Side-chain swaps in a minibinder against an Arm DNA-binding domain-containing protein

The target, an Arm DNA-binding domain-containing protein from Gammaproteobacteria: MPLTEIAAKQAKWSGKPSGDKLADEKGLFLLINKSGKYWRLKYRFAGKEKKLSIGVYPEISLKEARVQRDEARRMIAEGVDPSLVRKQNKAAIRLASENSFEALAREWHQSQLALWCIFRSKMNTYSGLK

The starting binder, 70 residues in three helices: DEKEMYEDDFYQLMHRNFRRLLKSPSASPEKISKFFEGALKYYNKLEEVPPKEAEKVLEDFQDFFEKLIQ

The site spans strands, loops and helices. Binder helix 1 crosses the target's strand residues Y38, R40 and S53, passes its loop at P58 and E59, and follows its helical surface from R86 to W108. Binder helix 2 meets target aromatics including W108, while helix 3 lies beside target K34 and S35.

Every structure and binding outcome here is computed, and nothing has been measured. Each candidate makes one or more swaps in the baseline, the best binder so far.

Q: What comes of A to S at position 39 with E to Y at position 47?

A: The pair is disfavored by the calculation, and the starting design stays the baseline. Both positions are in helix 2, where A39 only grazes target Y126 and E47 has no lasting partner. The candidate cannot be placed reliably on the target, so contacts offer no explanation.

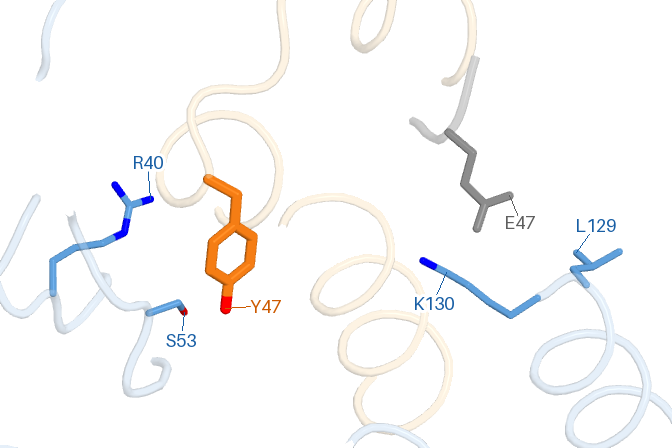
E to Y at position 47, overlaid on the earlier design's pose, with the old side chain gray, the new one orange, and target R40, S53, L129 and K130 blue. Throughout, dashed lines are the polar contacts of just the one model drawn; some don't hold up in repeat predictions, and the text doesn't count them.

Q: How does F to R at position 10 fare?

A: Predicted affinity is lower, and the swap is dropped. F10, in helix 1, makes only glancing contact with target Y126, and the arginine candidate has no dependable pose. A charge in place of this ring may disturb the binder's own packing.

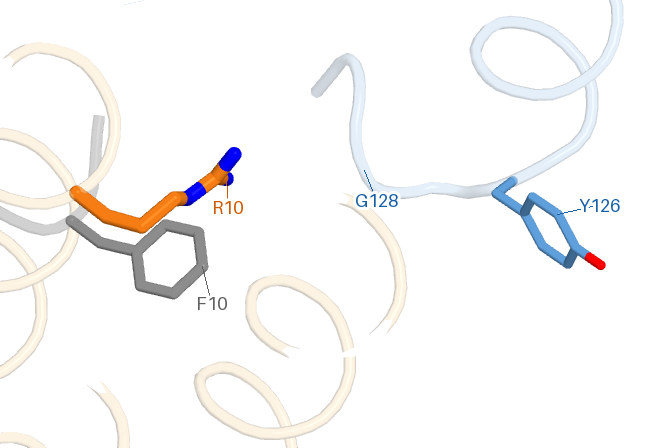
F to R at position 10, with target Y126 and G128.

Q: What about D to E at position 9 with R to Y at position 16?

A: This candidate is predicted to bind much more tightly and becomes the baseline. In helix 1, E9 keeps the aspartate's contact with target Y38 and salt bridge to R40, and rests against S53 instead of hydrogen bonding to it. Y16 keeps the arginine's contacts with target P58 and E59 and adds V56. Binder H15 gains a hydrogen bond to target E59, binder E4 moves its salt bridge from target K90 to K87, and binder M5 loses some packing. The longer acid may reach its partner more comfortably, and a ring may suit the valine and proline, but their shares of the gain cannot be separated.

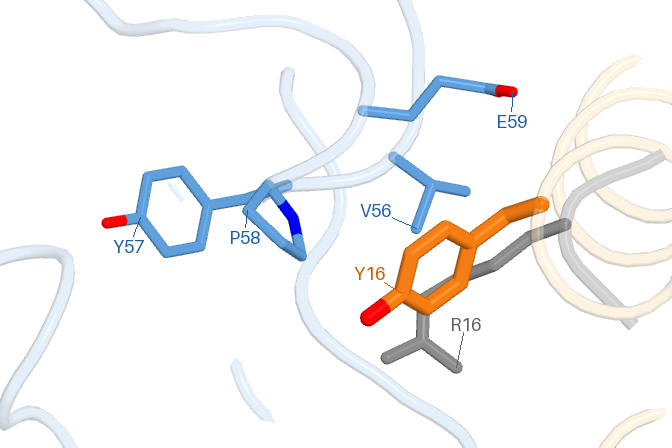
R to Y at position 16, with target V56, Y57, P58 and E59.

Q: What follows from Y to H at position 16 with L to M at position 58?

A: Predicted binding is reduced, and neither swap is kept. H16 touches the same residues as the tyrosine and hydrogen bonds to target E59, but binder H15 loses its hold on that glutamate. In helix 3, M58 settles against target Y38, which leucine only brushed. Either swap could be responsible.

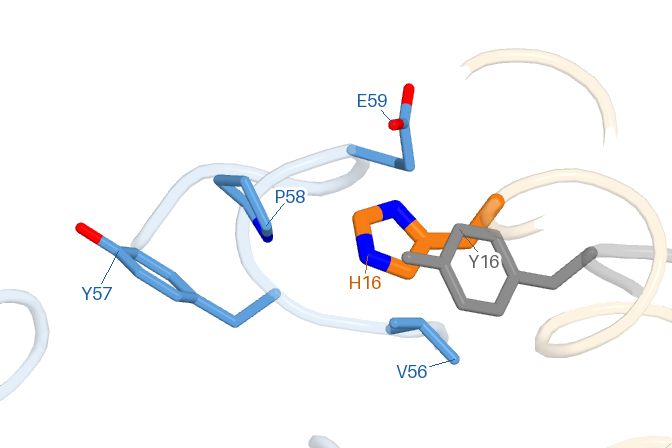
Y to H at position 16, with target V56, Y57, P58 and E59.

Q: What does Y to A at position 16 do?

A: It is predicted to be harmful, so tyrosine stays. Alanine still touches target E59 but cannot reach V56 or P58. This single swap suggests that covering those two nonpolar side chains is part of the tyrosine's value.

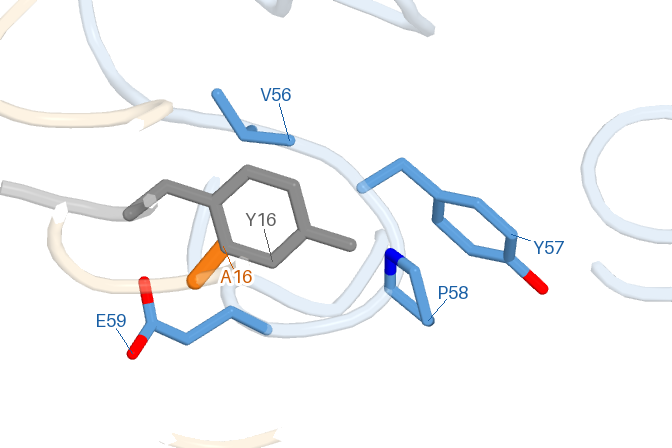
Y to A at position 16, with target V56, Y57, P58 and E59.

Q: How does L to K at position 40 compare?

A: Predicted affinity is higher, and K40 joins the baseline. Although this helix 2 leucine touched target Y126 in the starting design, it has no persistent target contact by this stage, and neither does the lysine. The contacts do not explain the gain.

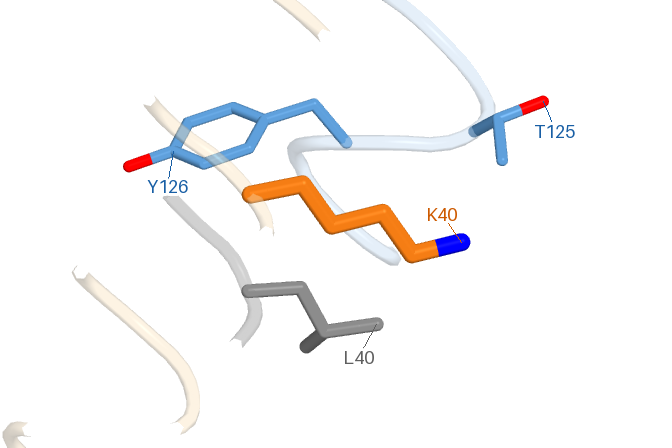
L to K at position 40, with target T125 and Y126.

Q: What happens with E to L at position 4 and E to Y at position 9?

A: The pair is strongly disfavored by the calculation and is discarded. Near the start of helix 1, L4 keeps contact with target K87 and adds K90. Y9 spreads onto target G55 and V56 and hydrogen bonds to R40 and the W39 backbone, but the salt bridge to R40 is gone. Binder Y16 also loses target V56, and binder D63 its salt bridge to target K34. Wider contact may be a poor substitute for charge pairing, though neither swap is tested alone.

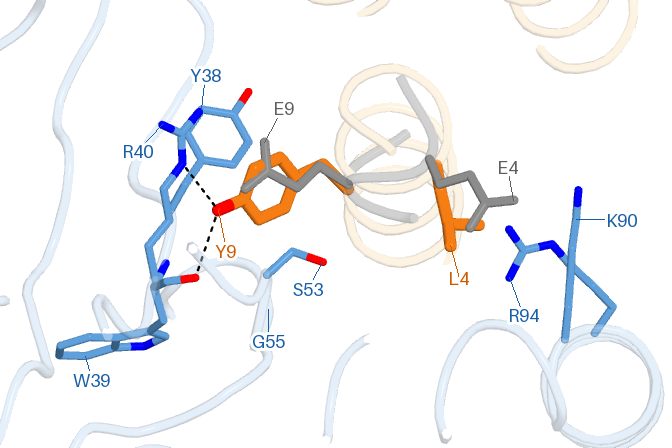
E to Y at position 9 and E to L at position 4, with target Y38, W39, R40, S53, G55, K90 and R94.

Q: And Q to N at position 12 with Q to W at position 62?

A: The candidate is predicted to bind more weakly, and the baseline stands. In helix 1, N12 retains the glutamine's hydrogen bond to target S53 and contact with G55. In helix 3, W62 keeps target S35 and adds K34. Binder E55 even gains a salt bridge to target R40, so the contacts leave the decline unexplained.

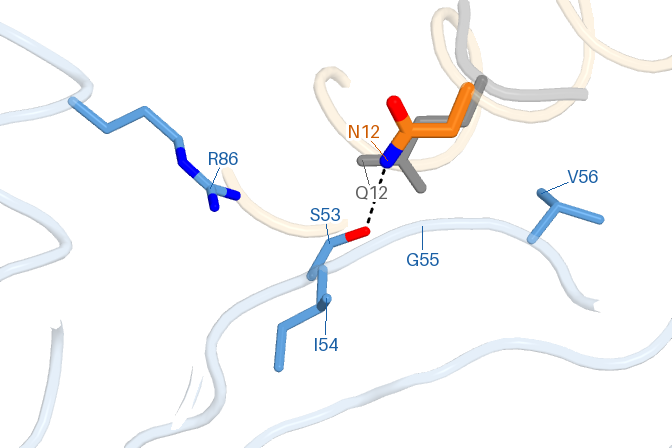
Q to N at position 12, with target S53, I54, G55, V56 and R86.

Q: What comes of Y to K at position 16 with L to I at position 22?

A: Predicted affinity is much lower, and both swaps are dropped. K16 still lies against target V56, P58 and E59, while I22, late in helix 1, meets target L104 and W108 as leucine did. Elsewhere some contacts form, and binder F36 loses target F101. A flexible lysine may cover the loop less well than a ring, or isoleucine's branching may suit the helix less well.

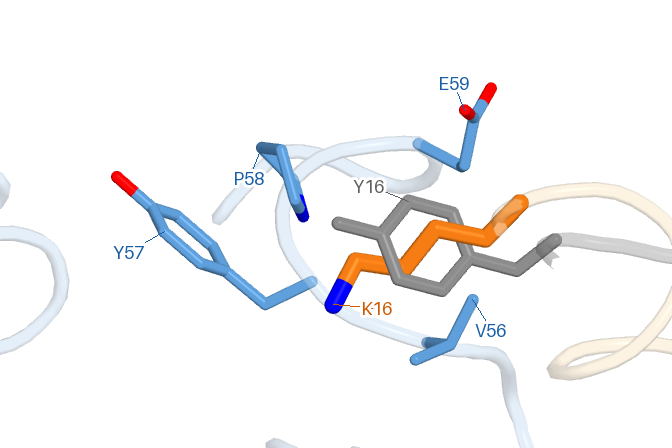
Y to K at position 16, with target V56, Y57, P58 and E59.

Q: What does E to K at position 9 do?

A: Predicted binding is greatly reduced, so E9 stays. The glutamate touches target Y38 and S53 and pairs with R40, whereas the lysine candidate yields no trustworthy pose. Placing a positive charge beside that arginine is a likely cause.

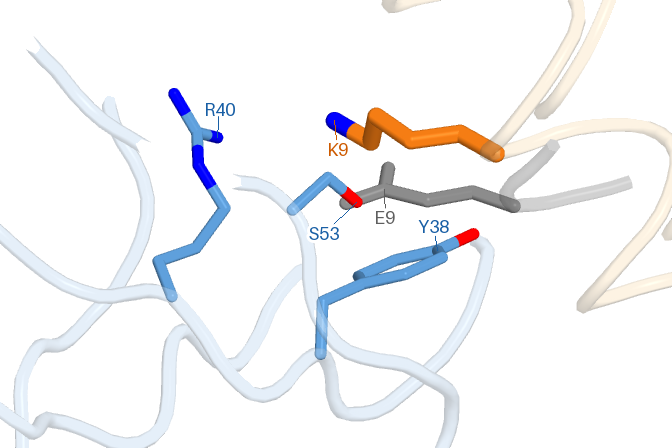
E to K at position 9, with target Y38, R40 and S53.

Q: How does L to F at position 58 fare?

A: It is favored by the calculation and enters the baseline. Both side chains lean on target Y38 from helix 3, but phenylalanine offers a broader, aromatic face that may fit the tyrosine better. Binder Q12 gains a hydrogen bond to the target S53 backbone and binder M5 regains target K51, while binder D63 loses its salt bridge to target K34.

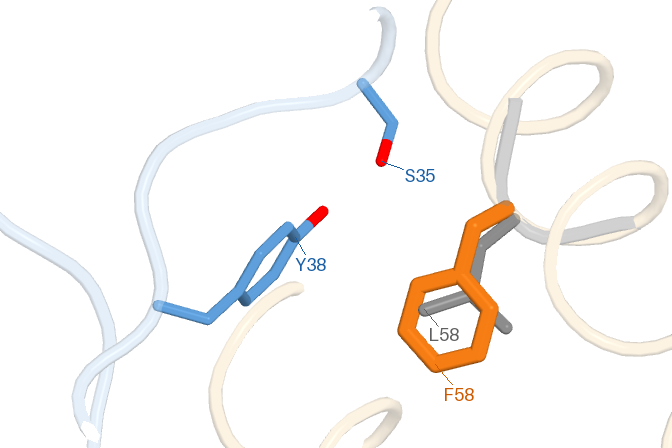
L to F at position 58, with target S35 and Y38.

Q: What about F to Q at position 36?

A: Predicted binding is essentially unchanged, and the baseline keeps F36. This helix 2 ring touches target F101, while glutamine finds no regular partner. The contact appears dispensable, perhaps because helix 1 also covers that target residue.

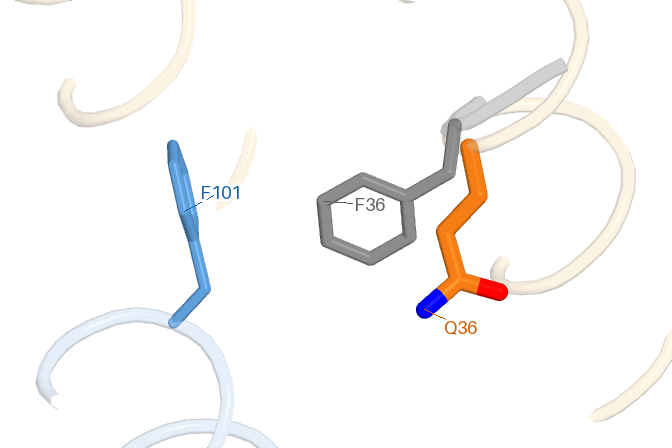
F to Q at position 36, with target F101.

Q: What follows from E to K at position 59 of the binder?

A: The swap is predicted to be harmful and is not kept. Either side chain reaches target K34 from helix 3, but lysine puts like charges together, a plausible penalty. Binder Q12 and Q62 also lose hydrogen bonds to the target backbone at S53 and S35, and binder L13 loses target V56.

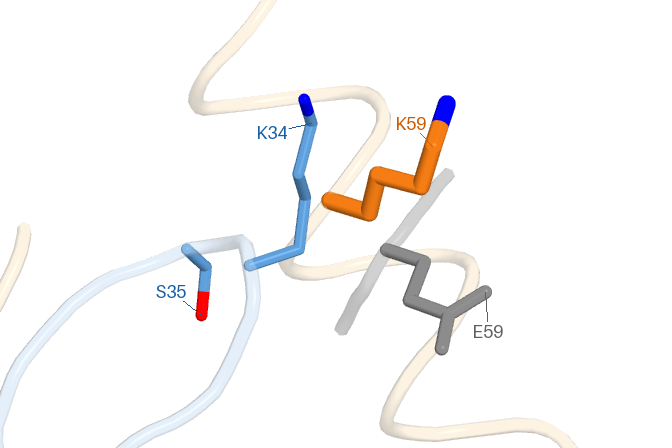
E to K at binder position 59, with target K34 and S35.

Q: What happens with E to D at position 9 and L to E at position 13?

A: The candidate is predicted to bind far more weakly and is set aside. In the baseline, E9 pairs with target R40 and L13, a helical turn away, rests on target V56. No reliable pose emerges after the swaps. Shortening the acid and putting a charge against valine could each contribute.

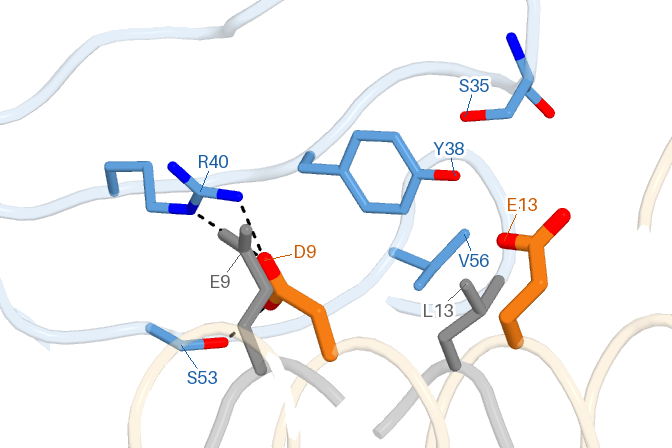
E to D at position 9 and L to E at position 13, with target S35, Y38, R40, S53 and V56.

Q: How does R to K at position 19 compare?

A: It is predicted to be harmless but brings no clear gain, so R19 stays. From helix 1, both side chains form a salt bridge with target E59 and lie against L104. A positive charge on a long stem seems to serve in either form.

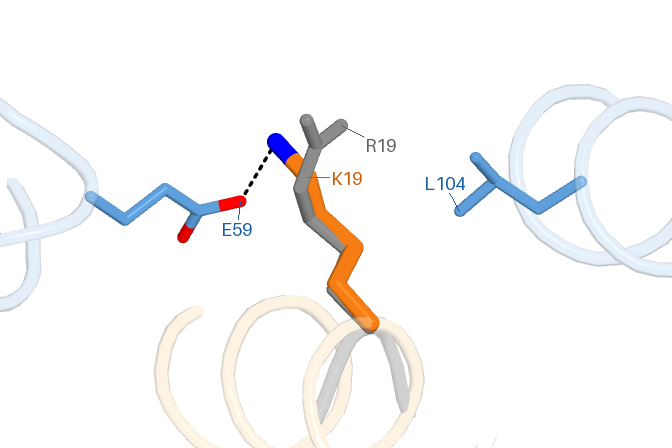
R to K at position 19, with target E59 and L104.

Q: What does M to A at position 5 do?

A: Predicted affinity is far lower, and methionine stays. M5 stretches from helix 1 across target R40, K51 and S53, and its backbone hydrogen bonds to that serine. Alanine scarcely reaches target S53, and binder Q12 loses its hydrogen bonds there too. The long side chain probably both covers the strand surface and steadies neighboring contacts.

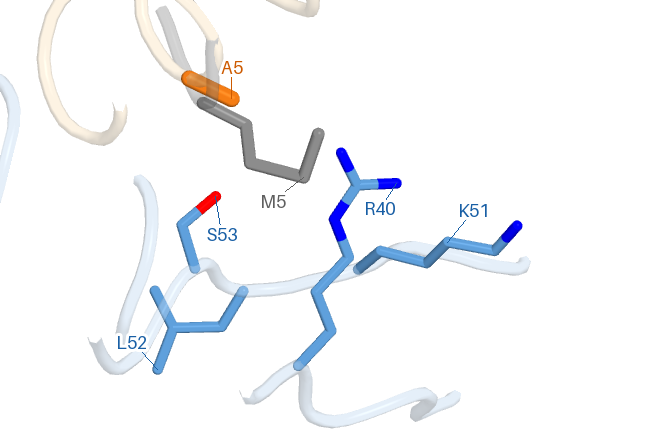
M to A at position 5, with target R40, K51, L52 and S53.

Q: And M to A at position 5 with Q to T at position 12?

A: Predicted binding is sharply reduced, leaving the baseline in place. There, M5 covers the target strands and Q12 hydrogen bonds to target S53 and G55. The candidate's placement is too uncertain to read contacts from. Since the alanine swap alone causes a large predicted loss, threonine's own effect is unknown.

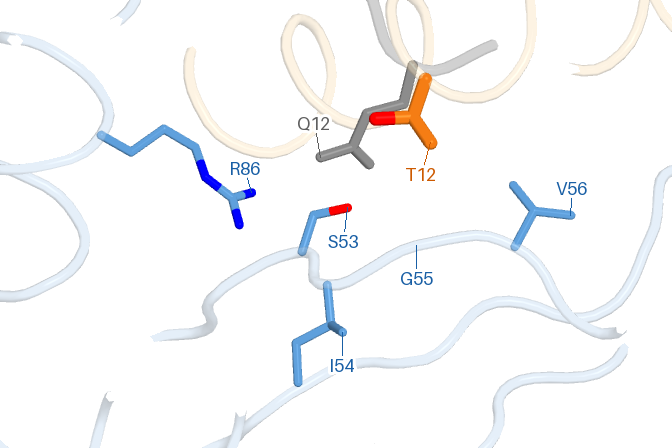
Q to T at position 12, with target S53, I54, G55, V56 and R86.

Q: What comes of E to D at position 9 with F to M at position 18?

A: The calculation strongly disfavors the pair, and neither is kept. D9 retains target Y38 and the R40 salt bridge and hydrogen bonds to S53, while binder Q12 loses its bonds to that serine. In helix 1, F18 spans target F101, L104 and A105, but M18 reaches only F101. Either the rearranged hydrogen bonds or the thinner hydrophobic cover could account for the loss.

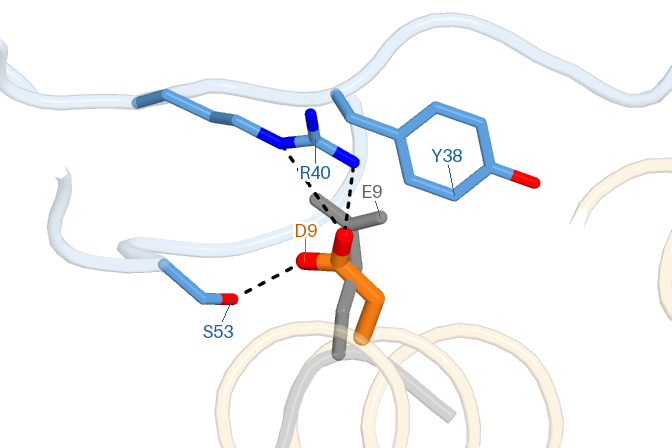
E to D at position 9, with target Y38, R40 and S53.

The best design overall carries D to E at position 9, R to Y at position 16, L to K at position 40 and L to F at position 58. Its predicted affinity is much higher than the starting design's, and its interface is modelled with confidence.

Its sequence: DEKEMYEDEFYQLMHYNFRRLLKSPSASPEKISKFFEGAKKYYNKLEEVPPKEAEKVFEDFQDFFEKLIQ

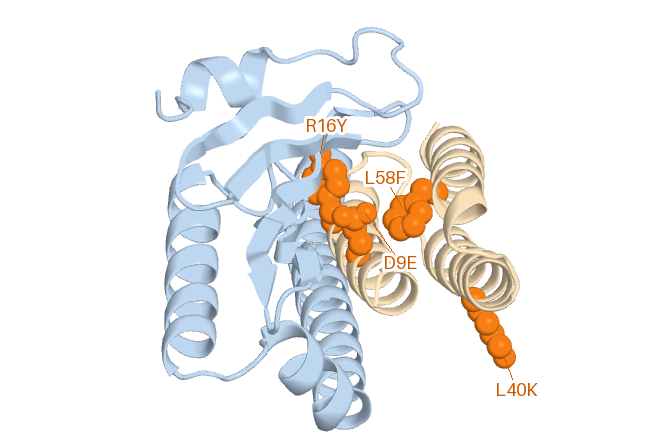
The whole final complex, with the target pale blue, the binder pale orange and side chains that differ from the start as orange spheres.

The predictions favor an interface carried mainly by binder helix 1. Against the target strands, they favor a long methionine at position 5 and a glutamate at 9 paired with target R40. At 16 they favor tyrosine over target V56 and P58. Glutamine at 12 supplies hydrogen bonds, and hydrophobic residues at 13, 18 and 22 cover target V56, F101, L104 and W108, although these binder positions are tested only in paired swaps.

Beyond that helix, the predictions favor phenylalanine at 58 against target Y38, glutamate at 59 beside target K34 and, for no evident interface reason, lysine at 40. They tolerate lysine at 19 and glutamine at 36. They argue against trimming position 5 or 16 to alanine, and against a positive charge at binder position 9 or 59, where the target presents positive charges of its own.